User: The target is the RNA-binding S4 domain-containing protein from Alphaproteobacteria, possibly one domain of it, and the binder is a 65-residue minibinder. The sequences are:
Target: MTPNPAEDRAERLDKWLWQARFFKSRSIAAKAIQERRVRVNQAVVTKTHHKVRRGDVLTFAQGANVRVIEVQDCATTRGPAVVARLLYTDLLADGPKPKERAAAGEAWAAV
Starting binder: QNYYYSYKEYKEYKKEAQKLIKLIIKREKKAGAKGSDPKIEELWDELFEAADKAYLAARELEEQQ

Backbone model:
């Protein structure tokens, strides 16, 4: 039994990618996975039901945009974009974030 | 502290990955049919390698902050 809420929350890779709004449908996400176009933690994953958790790093293409993202949480539903953005950190889109990253997580009082 | 070197690597590998995905899309259009153009699979391998290197460089920069 693990009392760590974020570590306990897991979701299917195909559903997670859809919930995070990287793909318009679960079917499109599942196709990308089955076609070997998605890596989890630097290894190709082909099982659409593969479970992802906080800390996993996903690499894939969204159209012509290469994404490397770190999972921050899993949702129960597909929410609006502002909620979906809370599910991950996009390491390539924003680049290194010297000031706002982990420090922002604890820096609400210090910043 | 290799901040400038890691940032240069990050930018270079990120650019390479983005170039590779565009090339993949172009070749997929040329193949047309459900085509196993073996070059496309090689390009995906190269894309993933470039993305891995960009990720590792980004992680190193994050650790230097």
């Amino acid at each position: 039994m693990t009392p760590n809420p974020a570590e306990d929350r897991a979701e299917r890779l195909d559903k997670w990618l859809w919930q995070a709004r990287f793909f318009k449908s679960r079917s499109i996400a599942a196709k990308a996975i089955q076609e070997r176009r998605v890596r989890v933690n630097q290894a190709v994953v082909t099982k659409t039901h593969h479970k992802v958790r906080r800390g996993d790093v996903l690499t894939f293409a969204q159209g012509a945009n290469v994404r490397v993202i770190e999972v921050q949480d899993c949702a129960t539903t597909r929410g609006p974009a502002v909620v979906a953005r809370l599910l991950y950190t996009d390491l390539l889109a924003d680049g290194p974030k010297p000031k706002e990253r982990a420090a922002a997580g604890e820096a609400w009082a210090a910043v | 502290q290799n901040y400038y070197y890691s940032y240069k690597e990050y930018k270079e590998y990120k650019k390479e990955a983005q170039k590779l995905i565009k090339l993949i899309i172009k070749r997929e259009k040329k193949a047309g049919a459900k085509g196993s153009d073996p070059k496309i699979e090689e390009l995906w391998d190269e894309l993933f390698e470039a993305a891995d290197k960009a990720y590792l460089a980004a992680r190193e920069l994050e650790e230097q902050q």
Both the structures and the outcomes here are computed; no binding has been measured. The first variant is Leu47→Tyr + Ala54→Lys, both in helix 2 of the binder. How does it do?

Model: It scores far below the parent, which here is the starting design, so the parent stays. In the parent, Leu47 lies against the target's Val66, and Ala54 only grazes the target's Leu92. With both changes the model finds no pose it can trust, so there are no new contacts to read. A likely reason is size: both new side chains are much larger than those they replace, and one adds a charge. The pair can't tell us which change matters more.

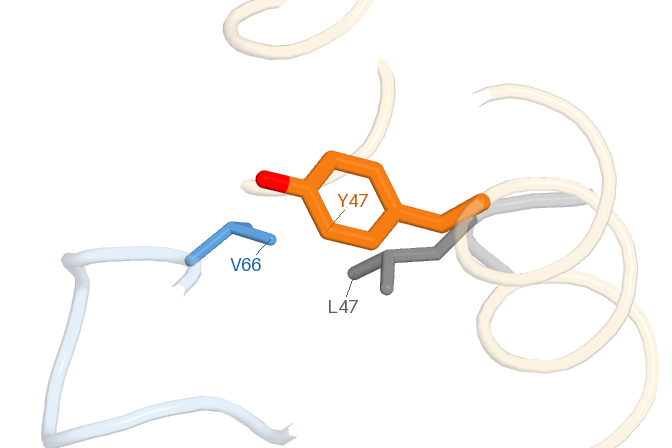
Leu47→Tyr, with the old side chain in gray, the new one in orange and the target's Val66 in blue, laid onto the parent's pose. Throughout, dashed lines are the polar contacts of just the one model drawn; the description keeps to bonds found in a majority of the models.

User: On the same parent, what about Trp44→Tyr + Leu47→Met, again in helix 2?

Model: This variant is predicted to impair binding, though less drastically. Trp44 normally covers the target's Arg37 and Ala61; Tyr44 keeps Arg37 but loses Ala61. Met47 still rests on Val66, as Leu47 did. Elsewhere, the binder's Phe48 gains Phe60 and its Asp52 gains a hydrogen bond to the target's Thr59, while Tyr10 loses Leu92. The smaller ring at 44 may leave Ala61 less well covered, but the two changes came together. The parent is unchanged.

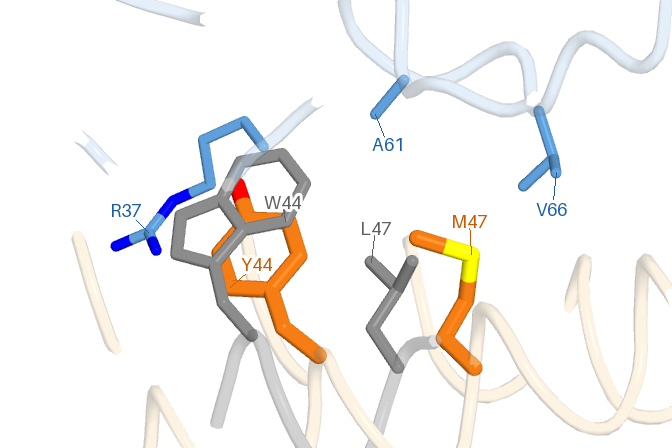
Trp44→Tyr and Leu47→Met beside the target's Arg37, Ala61 and Val66.

User: Now Tyr10→Phe + Trp44→Tyr. The first is in helix 1, the second in helix 2.

Model: The calculation disfavors it, by a plain margin, and the parent is kept. The side chain of Tyr10 makes a hydrogen bond to the backbone of the target's Leu92 and also touches Leu92, Gly95 and Pro96. Phe10 has no hydroxyl, so that bond goes, and only the contacts with Gly95 and Pro96 remain. Tyr44 again loses Ala61. In helix 1, Ala17 and Ile21 both lose Val66, and Ile21 loses Ala61 as well. New contacts from Phe48 and Asp52 don't make up the difference. Either change could be responsible.

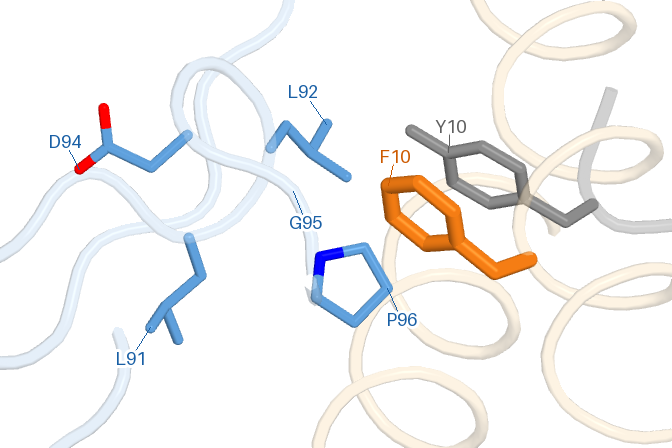
Tyr10→Phe near the target's Leu91, Leu92, Asp94, Gly95 and Pro96.

User: Next is Glu41→Met + Arg59→Ser, both in helix 2.

Model: The model puts this one far below the parent, so it isn't carried forward. Glu41 forms a salt bridge with the target's Arg37. Met41 has no charge and makes no lasting contact with the target. The binder's Glu28 picks up a salt bridge with Arg37 instead, yet the prediction still falls heavily. Position 59 has no steady contact before or after. Losing the negative charge at 41 is the likelier cause, but this pair doesn't prove it.

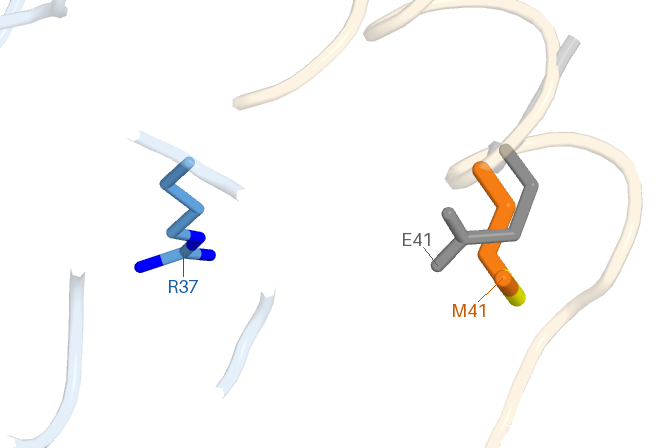
Glu41→Met beside the target's Arg37.

User: How does Tyr55→Glu + Arg59→Tyr compare, also in helix 2?

Model: It is predicted to be tolerated, landing about level with the parent, which is retained. Tyr55 sits against the target's Val57, Val68 and Leu91; Glu55 keeps only Val68. Tyr59, where Arg59 had no steady contact, now reaches Leu91 and hydrogen-bonds to the target's Glu70. The new aromatic ring may compensate for the one removed, which would explain a level result. It doesn't show that Glu55 would be harmless alone.

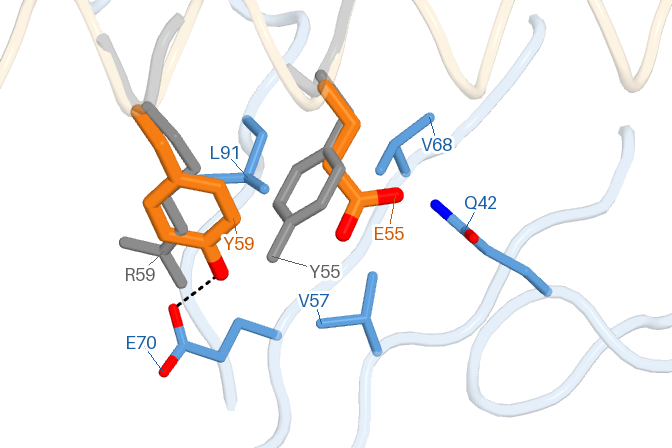
Tyr55→Glu and Arg59→Tyr near the target's Gln42, Val57, Val68, Glu70 and Leu91, with the parent binder laid onto the new pose.

User: What happens with Phe48→Leu + Ala51→Tyr, on the same helix?

Model: The variant is much less likely to bind, by the model, and the parent stands. Phe48 covers the target's Arg37, Arg39 and Thr59. Leu48 holds both arginines and adds Phe60 and Val66, but loses Thr59. Ala51 lightly meets Thr59, Val66 and Val68, whereas the bulky Tyr51 presses on Val66, Val68 and Leu92. The whole pose shifts: Lys14 loses its hydrogen bond to the backbone of Leu92, Ala17 loses Val66 and Ile21 loses Ala61. New salt bridges from Glu28 to Arg37 and from Asp45 to Arg36 don't rescue it. The size of Tyr51 may be what moves the binder.

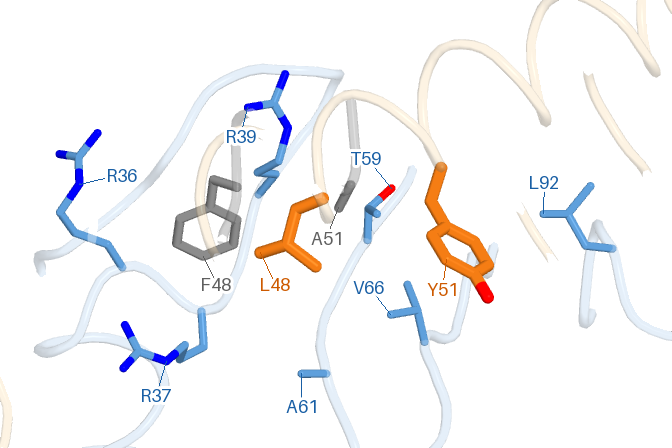
Phe48→Leu and Ala51→Tyr around the target's Arg36, Arg37, Arg39, Thr59, Ala61, Val66 and Leu92.

User: Then Ala17→Ile + Glu41→Phe, one change in each helix?

Model: It is predicted to be severely damaging, and the parent remains in place. Ala17 touches the target's Val66, and Glu41 holds Arg37 through a salt bridge. With Ile17 and Phe41 the model gives no dependable pose, so the new contacts can't be described. Ile17 is bulkier at a spot where a small residue fits, and Phe41 removes a charge that suits Arg37. Either could contribute.

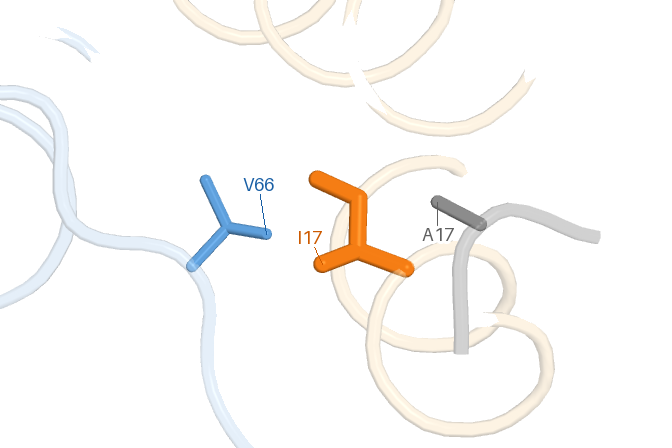
Ala17→Ile beside the target's Val66.

User: A gentler pair: Ile21→Val in helix 1 + Leu56→Met in helix 2.

Model: Even so, it scores below the parent, plainly though not hugely, and is set aside. Ile21 touches the target's Ala61, Ala64 and Val66. Val21 keeps Ala64 and Val66 but no longer reaches Ala61, as its shorter side chain would suggest. Residue 56 only brushes the target's Gln42 before and after. The lost contact at 21 is the visible difference, though an effect of Met56 can't be excluded.

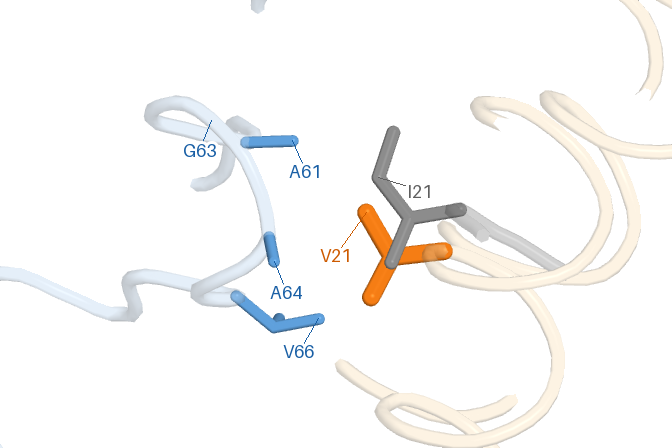
Ile21→Val near the target's Ala61, Gly63, Ala64 and Val66.

User: What about Ala31→Ile + Glu62→Arg? Position 31 is at the end of helix 1, and 62 is near the end of helix 2.

Model: This one is predicted to improve binding, and it becomes the new parent. Residue 31 has no steady contact with the target in either version, so the contacts say nothing about what Ile31 does. Glu62 also had none, while Arg62 makes light contact with the target's Leu91, Asp94 and Gly95. A positive side chain near Asp94 is plausibly a better match than a negative one. The contacts are slight, however, and the gain belongs to the pair.

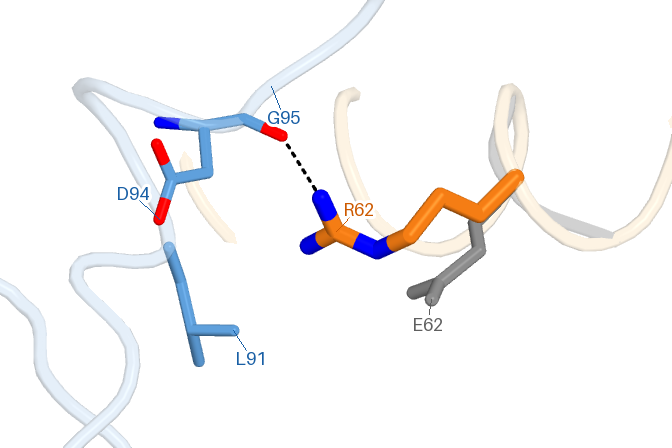
Glu62→Arg near the target's Leu91, Asp94 and Gly95, with the earlier binder laid onto the new pose.

User: With Ile31 and Arg62 now in the parent, how does Glu41→Ser + Phe48→Trp fare?

Model: It is disfavored by the calculation, and the parent holds. Ser41 loses the salt bridge with the target's Arg37 and finds no steady contact of its own. Trp48 keeps everything Phe48 touched, namely Arg37, Arg39 and Thr59, and adds Phe60. So the extra aromatic surface doesn't lift the pair. The missing charge at 41 is a reasonable explanation, but a cost from the larger Trp48 remains possible.

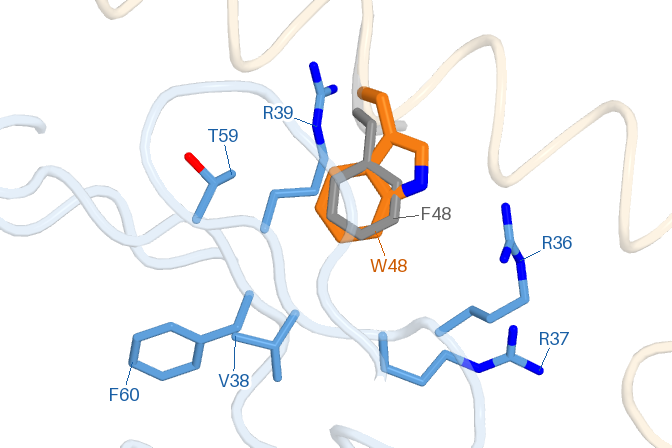
Phe48→Trp among the target's Arg36, Arg37, Val38, Arg39, Thr59 and Phe60.

User: And Leu47→Met + Ala51→Val?

Model: The prediction drops sharply, so the parent is unchanged. Met47 still touches Val66, just as Leu47 did. Val51 makes firmer contact with the target's Thr59 and Val66 than Ala51 had, but Tyr55 loses Val57. Added bulk at 51 may disturb the neighboring fit, so more contact at one position need not help the whole. The two changes aren't separated here.

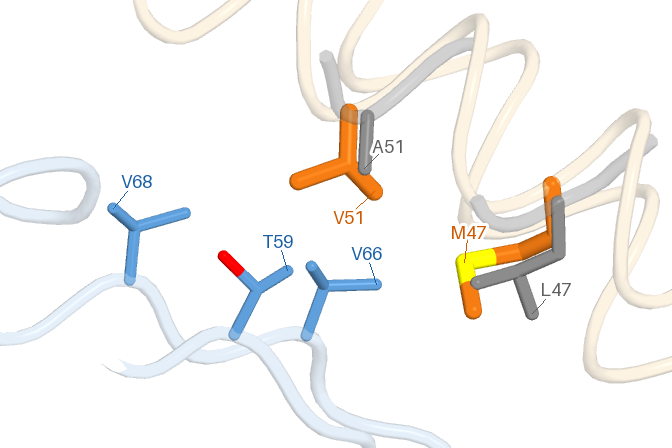
Ala51→Val and Leu47→Met beside the target's Thr59, Val66 and Val68.

User: Now Ile21→Val + Glu49→Asp, the second in helix 2.

Model: This variant is less likely to bind, by the model, and is not kept. Val21 again gives up the target's Ala61 while holding Ala64 and Val66. Asp49 forms a salt bridge with Arg39, which Glu49 only grazed. Asp52 also gains a hydrogen bond to Thr59, and Ala58 gains Pro96. The result is still worse despite these gains, which fits the idea that trimming Ile21 is costly, without settling it.

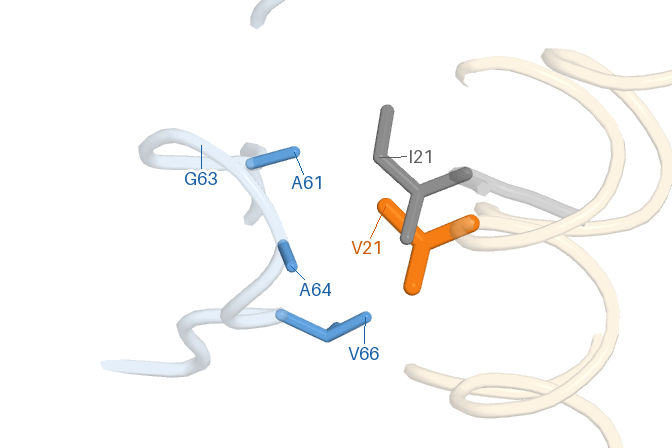
Ile21→Val near the target's Ala61, Gly63, Ala64 and Val66.

User: Next, Leu47→Asn + Ala51→Arg.

Model: It falls far below the parent, which stays. Leu47 gives the target's Val66 a greasy partner, and Ala51 lightly meets Thr59, Val66 and Val68. With Asn47 and Arg51, no reliable pose emerges. A polar side chain and a large charged one are poor matches for the valines there, which probably explains the collapse, though not how it divides between them.

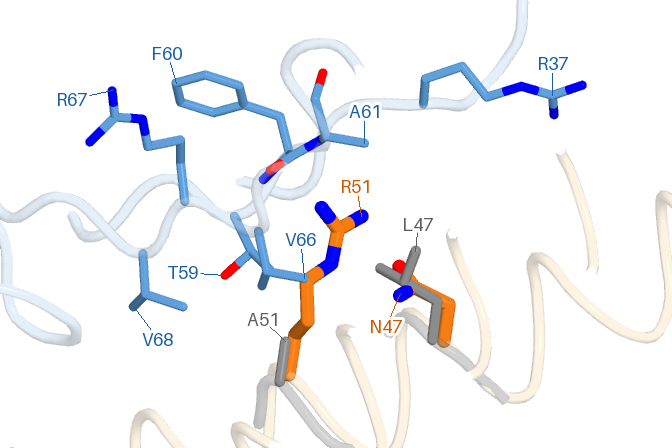
Ala51→Arg and Leu47→Asn around the target's Arg37, Thr59, Phe60, Ala61, Val66, Arg67 and Val68.

User: Does Tyr10→Phe + Ile21→Val, both in helix 1, change anything?

Model: The outcome is about even with the parent, so the parent isn't replaced. Phe10 keeps its contact with the target's Leu92 but loses the hydrogen bond to that residue's backbone. Val21 loses Ala61, as before. Meanwhile Lys14 gains contact with Leu92 and a salt bridge with Asp94. Those gains may offset the losses, since a lysine suits an acidic partner. Neither change can be called neutral on its own.

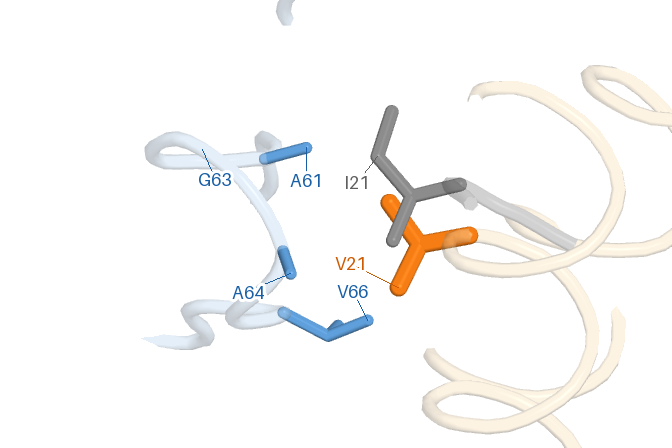
Ile21→Val near the target's Ala61, Gly63, Ala64 and Val66.

User: Back in helix 2, what about Ile40→Asp + Trp44→Gln?

Model: It is predicted to be badly damaging, and the parent is retained. Ile40 only skims the target's Arg37, while Trp44 covers Arg37 and Ala61. The variant yields no trustworthy pose. Gln44 lacks the broad aromatic surface of Trp44, a likely part of the loss. Asp40 might have been expected to suit Arg37 by charge, but nothing in the prediction shows that it does.

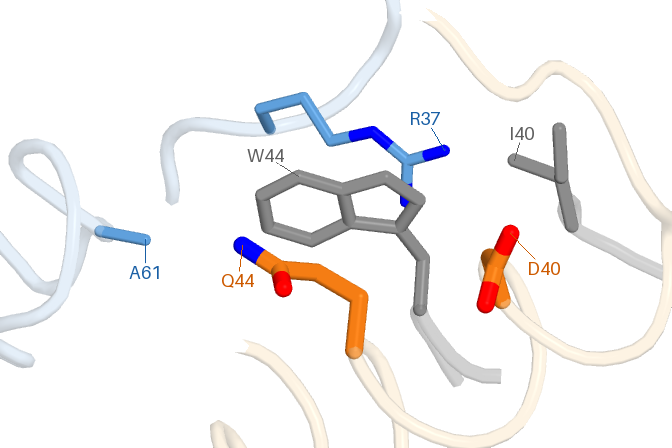
Trp44→Gln and Ile40→Asp beside the target's Arg37 and Ala61.

User: Then Tyr10→Leu + Ala54→Ile?

Model: The calculation strongly disfavors this pair, and the parent carries on. Leu10 still touches the target's Leu92 but has lost the hydrogen bond to its backbone. Ile54 reaches Val68 and Leu92, where Ala54 merely grazed Leu92, and Tyr55 loses Val68. There are gains too: Lys14 touches Leu92, the backbone of Phe48 hydrogen-bonds to Arg39, and Arg62 forms a salt bridge with Glu70. These contacts don't account for so large a drop; crowding by Ile54 is one possibility.

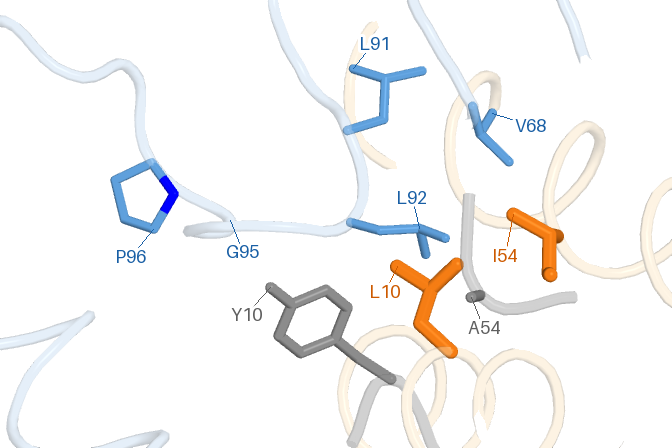
Tyr10→Leu and Ala54→Ile near the target's Val68, Leu91, Leu92, Gly95 and Pro96.

User: And Tyr4→Asn + Tyr10→Phe, both in helix 1?

Model: This variant scores above the parent and replaces it. Tyr4 had no steady contact, while Asn4 sits against the target's Pro98. Phe10 gives up the hydrogen bond to the backbone of Leu92 but touches Leu92 and Asp94. Nearby, the side chain of Tyr3 hydrogen-bonds to the backbone of Pro96 and meets Arg101, and Lys11 forms a salt bridge with Asp94. Leu61 loses Pro96. The new contacts around Asp94 and Pro98 plausibly outweigh the lost ones, but the credit is shared.

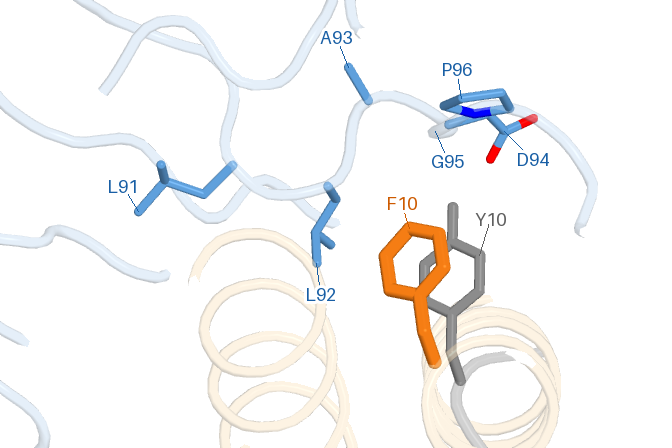
Tyr10→Phe near the target's Leu91, Leu92, Ala93, Asp94, Gly95 and Pro96.

User: Which design is best overall, and what does this target want from a binder?

Model: The best is that last variant, which carries Tyr4→Asn, Tyr10→Phe, Ala31→Ile and Glu62→Arg, and is predicted to bind better than the starting design.
Final binder: QNYNYSYKEFKEYKKEAQKLIKLIIKREKKIGAKGSDPKIEELWDELFEAADKAYLAARELREQQ

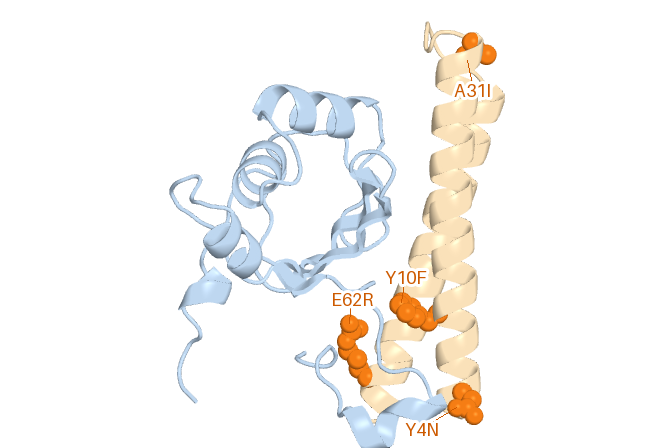
The whole final complex, with the target in pale blue, the binder in pale orange and the side chains that differ from the start as orange spheres.

The predictions favor a greasy center with charges matched around it. On the binder, Ile21 and Leu47 cover the target's Val66, and Trp44 covers Arg37 and Ala61. Keep these side chains: Val21 never beat its parent, and no replacement at 44 or 47 did either, even when Met47 held its contact. Phe48 spans Arg37, Arg39 and Thr59, and neither Leu nor Trp there came out ahead.

Ala17, Ala51 and Ala54 are best left small. Every larger residue tried at them came with a large predicted loss, though always alongside a second change.

Charge should oppose charge. Glu41 faces Arg37 and Asp52 faces Arg39, and every variant without Glu41 scored worse. Near the target's Asp94, positive side chains fit: Lys11 and Lys14 both form salt bridges with it in the final design.

Position 10 depends on its surroundings. Phe there went with a worse, a level and a better outcome, so the tyrosine's hydrogen bond isn't essential, while Leu came with a large loss. Position 55 is open too, since Glu55 was tolerated only together with Tyr59. At the start of helix 1, Tyr3, Asn4 and Tyr7 reach Pro98, a useful extension of the interface.

Above all, avoid bulk at the small positions, polar groups facing Val66, and the loss of Glu41. Because the changes came in pairs, these remain predicted tendencies, not proven rules.